Tuning a minibinder to a MarR-type protein

Our target is an HTH MarR-type domain-containing protein from Streptosporangiaceae.

Target sequence: MIVSDSRADHTAQPGAVPETEGRTGDDDERERLIARLSELQRGFGRFFARDRSMPLWASNLTMQQLKVVMYLSMRGSAPGQELARHLGVGLGTTTGIVDRIVAQGLATRREDPNDRRIRRVELTEAGQRLTAELLDAGTTRYRRLLGHLDTDTLRTMEDVMRKIQEAMHRMHAEDDSAR

Starting minibinder: MSEVLDKTFDAAFDAFRRRRRELRRRGLSGREARREATDAALFEALDVMDENGVSTPTAINVLSSLYALLS

Backbone model:
């Protein structure tokens, strides 16, 4: 069992804890570490956001088209009214966005099997491949990054990630108990 | 731009945690809750990036990174 912070808590320190007004040197060090780790995490996000290996056809989507394609990828299909609510725009504007996606061969319209008055939008096979490629690129790049790390570093990362996962479980348990 | 990206990741992780906690309380399995929480994170990231004028290529990179981290 991996117990978060148990190794730090287990350390017996001889009387080297100085008294300070309202905080300890240990609290200051923890604040600096949390801030530094947060900055390192943000740096990874910025690095991957600037990746230029994106397929050319992906760069031709507008943000609204991307939102629709991603929504359909995750929900399977949706009527235009649902897409309009998701986009926060009117049905007419939504229809135009969907028309463009259909013209690009990424989506199609069909009748709802339970209500023939409803037209549902869904991704074509090409649209499904597009979203899979977009999402898989991040996994591929992440795995490539890990490939630049030696085995000892990877083992250390695994240990750290397990401790983080355990802390997340404890946070969830605390939240559930508070209700 | 880097400020917007930081904001985007922060918002996405917050959305992920909130959605996962909600679904686990409702009894969904860990796998089901993670899948839905990942979706929520991606949509939140898209909304933030759209509001802040992020280009589509950059948005796609952010989404693929979030997906790799969260899914």

Every structure and outcome we discuss comes from prediction; no affinity has been measured.

We begin with L to Q at position 69, in the binder's third helix, where the leucine has no steady target contact. Predicted binding is unchanged. The glutamine finds no partner either, which probably explains the tolerance. We keep the starting design.

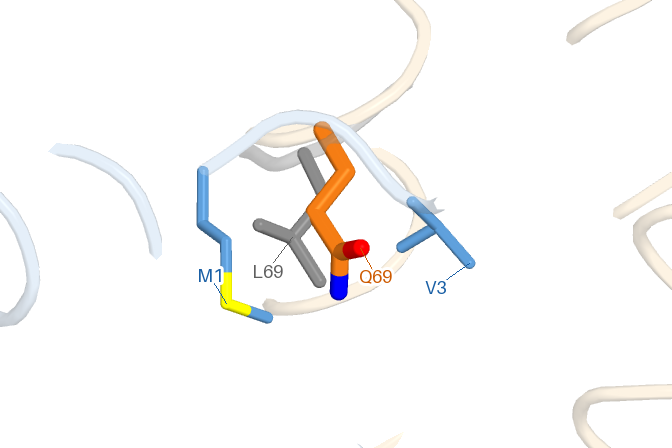
L to Q at position 69 near target M1 and V3, with the old side chain gray, the new one orange and target residues blue. Only one of the repeated predictions is pictured each time, with dashes for its possible hydrogen bonds; only those that persist from model to model count as bonds in the text.

In the same helix, we try I to M at position 60. The isoleucine rests against the target's M54, A58, L66 and L134. The modelled interface holds level. Methionine trades target M54 for W57 and L61 and keeps the rest, so this greasy patch seems to accept either hydrophobic shape. Isoleucine stays.

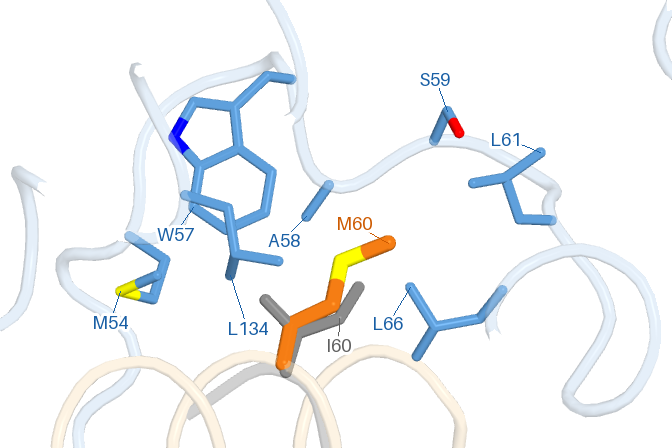
I to M at position 60, with target M54, W57, A58, L61, L66 and L134.

Now take F to Y at position 9, in the first helix, where the ring lies against the target's G45. This candidate is predicted to bind better. Tyrosine preserves the packing and adds a hydrogen bond to that glycine's backbone. Glycine has no side chain to shield its backbone, so a ring tipped with a hydroxyl plausibly suits the spot. This becomes the best design so far.

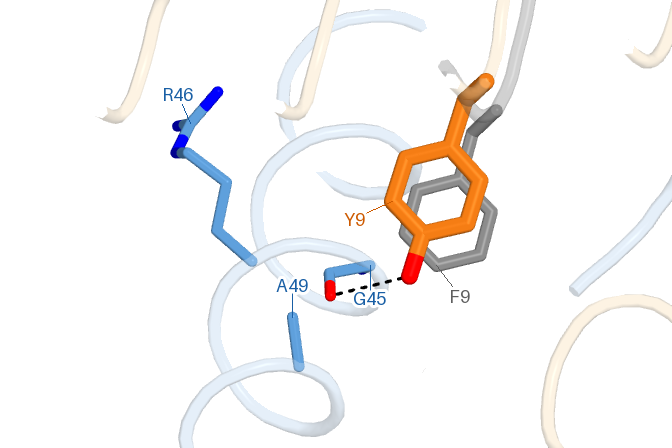
F to Y at position 9, with target G45, R46 and A49.

Next come M to E at position 1 and R to K at position 20. The terminal methionine only grazes target R50, while the arginine, in the first helix, leans on target H172 and forms a salt bridge with D176. Predicted binding stays about the same. Glutamate also just brushes R50, and lysine holds no steady contact, suggesting that this salt bridge is dispensable. Neither substitution is kept.

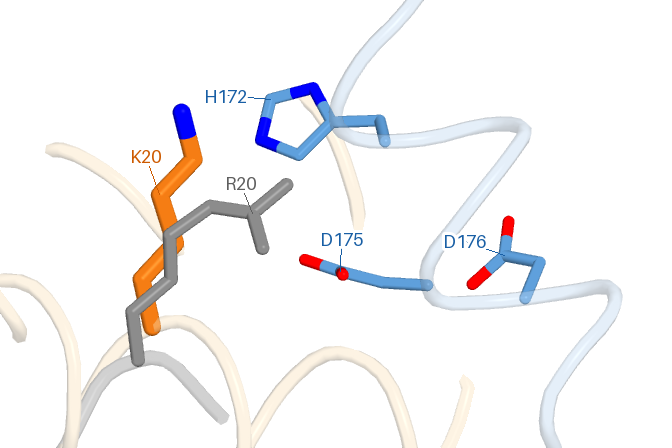
R to K at position 20, with target H172, D175 and D176.

Consider D to P at position 39 together with S to H at position 64. The aspartate, in the second helix, touches target M74; the serine, in the third, touches target A137 and hydrogen-bonds to R141. The modelled interface deteriorates sharply. Proline still meets M74, and histidine bonds to the backbone of target L135 and G138, but binder positions 61 and 64 both lose their bonds to R141. Histidine may crowd that site, or proline may strain its helix; we cannot separate the two.

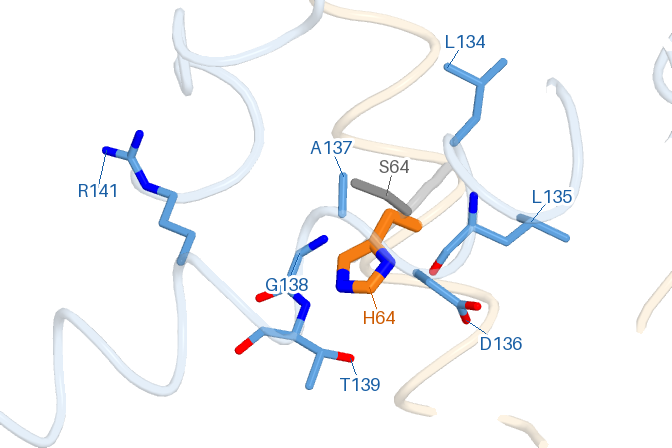
S to H at position 64, with target L135, A137, G138 and R141.

What about F to M at position 43? This second-helix ring sits against the target's Y71, M74 and H86. The model sees little difference. Methionine gives up Y71 but retains the other partners, so a flexible hydrophobic side chain apparently suffices. We stay with phenylalanine.

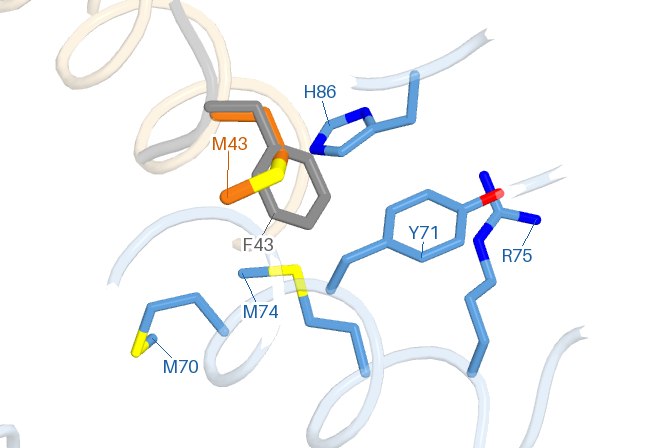
F to M at position 43, with target Y71, M74 and H86.

Another candidate pairs R to N at position 24 with A to I at position 59. The first-helix arginine forms a salt bridge with target D176, and the third-helix alanine touches target M63. It is predicted to bind far worse. Asparagine has no steady partner, isoleucine still meets M63, and binder N61 loses a bond to target R141. The missing charge could be responsible, as could extra bulk where alanine fitted snugly.

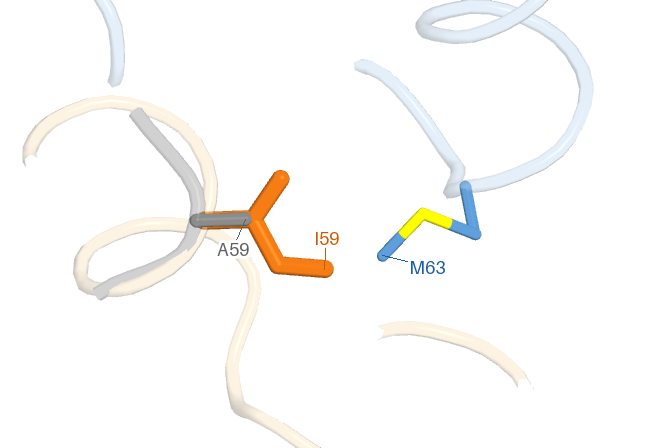
A to I at position 59 beside target M63, with the old binder laid onto the new pose.

We turn to R to T at position 17 and L to K at position 63. The arginine, in the first helix, pairs with target D5; the leucine, in the third, lies against target M70. Predicted binding is greatly reduced. Threonine loses the salt bridge, and although lysine still reaches M70, binder L46 no longer does. A charge in this hydrophobic patch is a plausible cause, but the lost bridge may contribute.

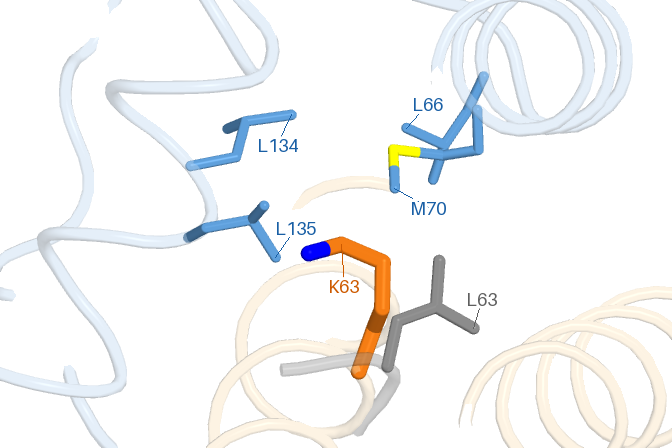
L to K at position 63, with target L66, M70, L134 and L135.

Now we combine D to E at position 6 with D to V at position 39. Binder D6, in the first helix, forms a salt bridge with target R46, and binder D39 touches target M74. The pair is expected to reduce affinity. Valine keeps the M74 contact, but glutamate has no steady partner, and the bridge from binder D10 to target R42 disappears too. Side-chain length may matter as well as charge, though valine could share the blame.

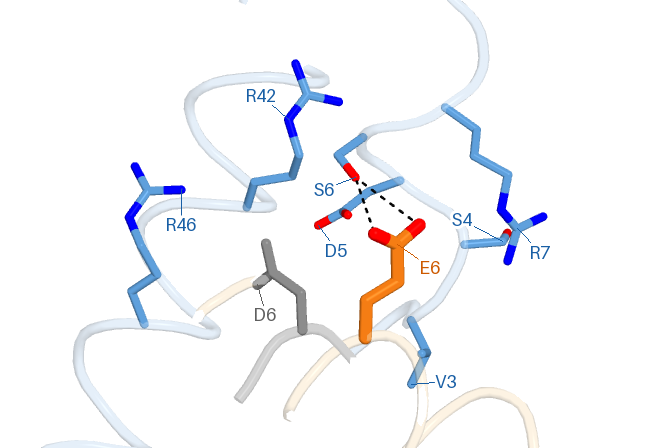
D to E at position 6, with target R42 and R46.

Next we have L to N at position 5 and L to R at position 70. The former leucine, in the first helix, rests on target R46 and A49; the latter, near the binder's end, has no steady target contact. By the model, this candidate is much less likely to bind. Neither new residue engages the target, and binder Y9 loses its bond to target G45. Perhaps L5 helps seat the first helix, although the arginine might also disturb the binder's fold.

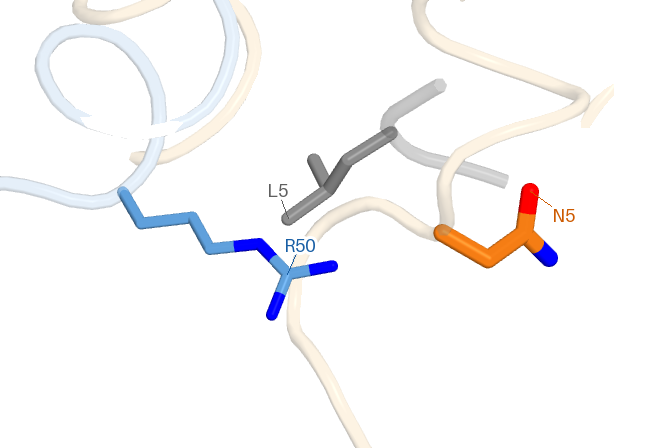
L to N at position 5 near target R50, with the old binder laid onto the new pose.

Back in the second helix, we try L to D at position 46. This leucine nestles against the target's L66, K67 and M70. The modelled interface deteriorates severely. The model cannot place the binder with confidence, so we have no new contacts to read. Burying a short, charged side chain among hydrophobic ones is probably too costly, even with a lysine nearby.

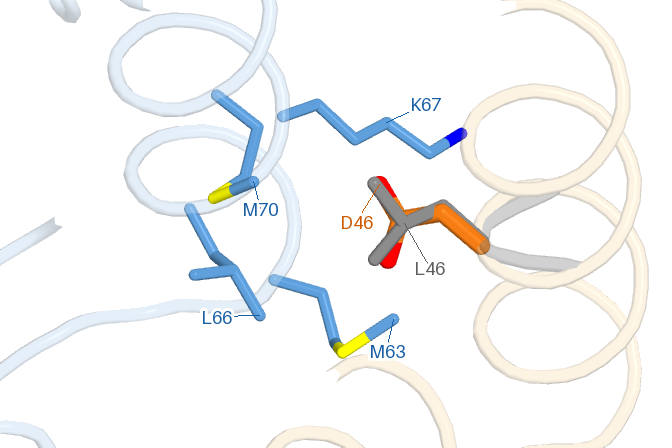
L to D at position 46, with the variant laid onto the earlier design's pose beside target L66, K67 and M70.

At the start of the first helix, take S to T at position 2, where serine hydrogen-bonds to target R50. Predicted binding is essentially unchanged. Threonine drops that bond and leans on target R46 instead, perhaps an even exchange. We do not carry it forward.

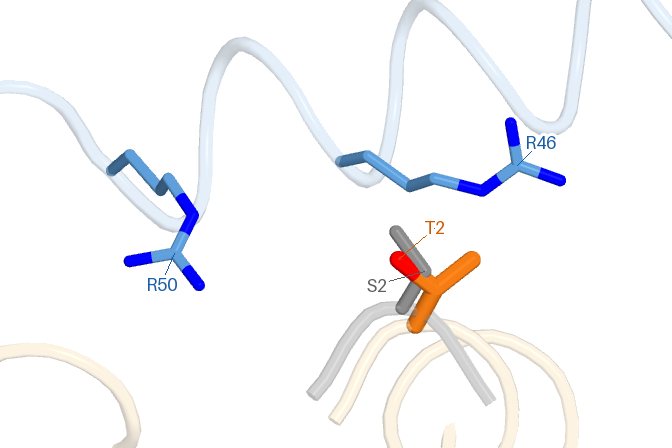
S to T at position 2, with target R46 and R50.

Here is R to S at position 34, alongside S to H at position 64. The second-helix arginine has no steady target contact, while the serine, you recall, touches target A137 and bonds to R141. This candidate is predicted to bind much worse. The new serine finds no partner. Histidine bonds to the backbone of target G138, but its own position loses R141, and binder N61 and S65 also lose bonds to that arginine. Both histidine candidates disrupt this network, which casts suspicion on its bulk, though it is never tested alone.

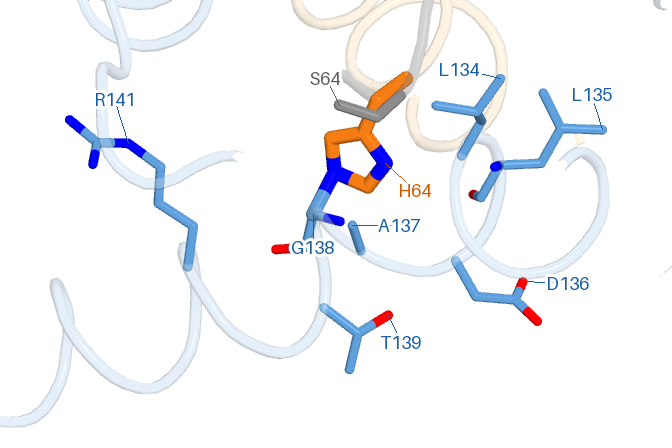
S to H at position 64, with target L135, A137, G138 and R141.

Then come D to P at position 39 and L to P at position 42, both replacing second-helix residues that touch target M74. Predicted binding falls steeply. Binder P39 keeps that contact, while P42 hardly reaches it. Proline lacks the backbone hydrogen that helices rely on, so two close together probably distort this one.

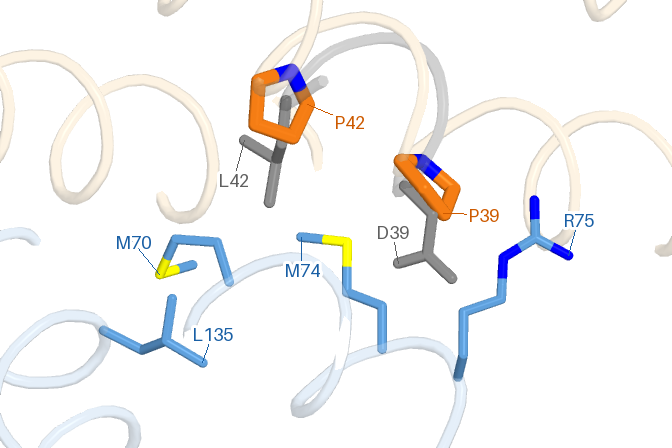
D to P at position 39 and L to P at position 42, with target M70, M74 and R75.

Now consider S to D at position 2 with T to V at position 56. The serine bonds to target R50; the threonine, in the third helix, touches target L61 and L66 and bonds to the backbone of L61. The modelled interface improves. Aspartate forms salt bridges with target R46 and R50, which neutral serine and threonine cannot offer. Valine gives up the backbone bond and settles against target L61, T62 and M63, a largely hydrophobic stretch. Either or both may explain the gain, and both enter the best design so far.

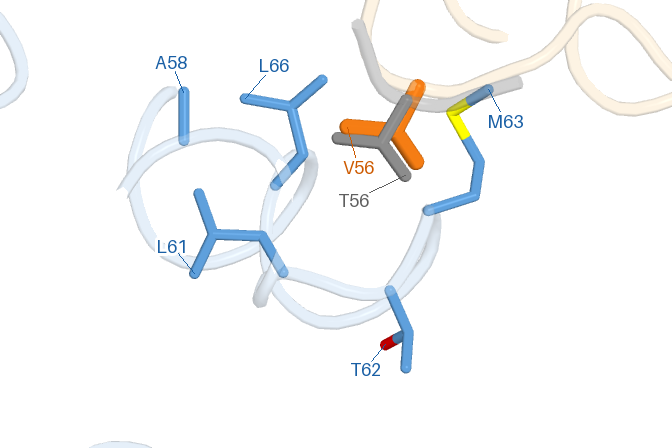
T to V at position 56, with target L61, T62, M63 and L66.

On that design we try D to W at position 6, where aspartate touches target R42 and pairs with R46. The substitution is expected to reduce affinity. Tryptophan hydrogen-bonds to target S6 instead. The salt bridges from binder D2 to target R50 and from binder D10 to target R42 vanish, as does binder Y9's bond to target G45. Together with the glutamate candidate, this suggests that a short acid fits best here, so aspartate stays.

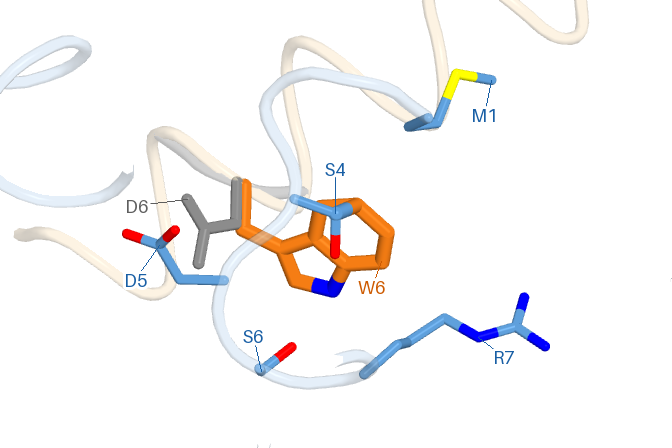
D to W at position 6 near target S4, D5 and S6, with the old binder laid onto the new pose.

The best design overall carries S to D at position 2, F to Y at position 9 and T to V at position 56. It is predicted to bind far better than the start, with a confidently modelled interface.

Final sequence: MDEVLDKTYDAAFDAFRRRRRELRRRGLSGREARREATDAALFEALDVMDENGVSVPTAINVLSSLYALLS

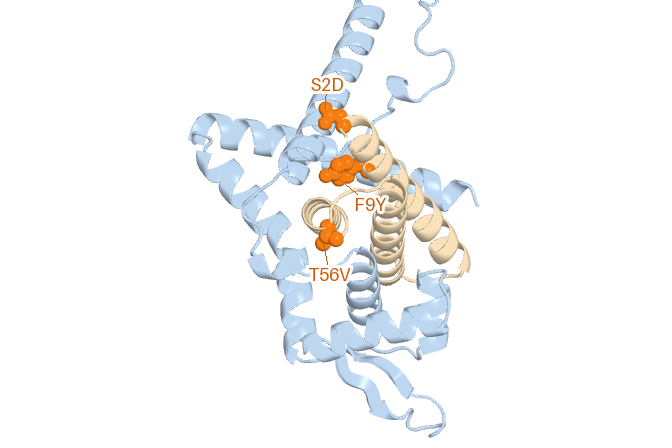
The final complex, with the target pale blue, the binder pale orange and side chains that differ from the start as orange spheres.

So what does this target want? The predictions favor short acids at binder positions 2 and 6, facing the target's arginines R42, R46 and R50, and tyrosine at 9 to reach the backbone of target G45. They favor a hydrophobic face on the target patch around L66 and M70, with leucine at binder position 46 and probably 63, and room for methionine at 43 and 60. Leucine at 5, alanine at 59, valine at 56 and a small serine at 64, beside target R141, also look suitable, although the evidence for these, as for the acid at 2, comes from paired substitutions. The predictions argue against charge in the hydrophobic patch, prolines in the second helix, and larger side chains at binder positions 6 and 64.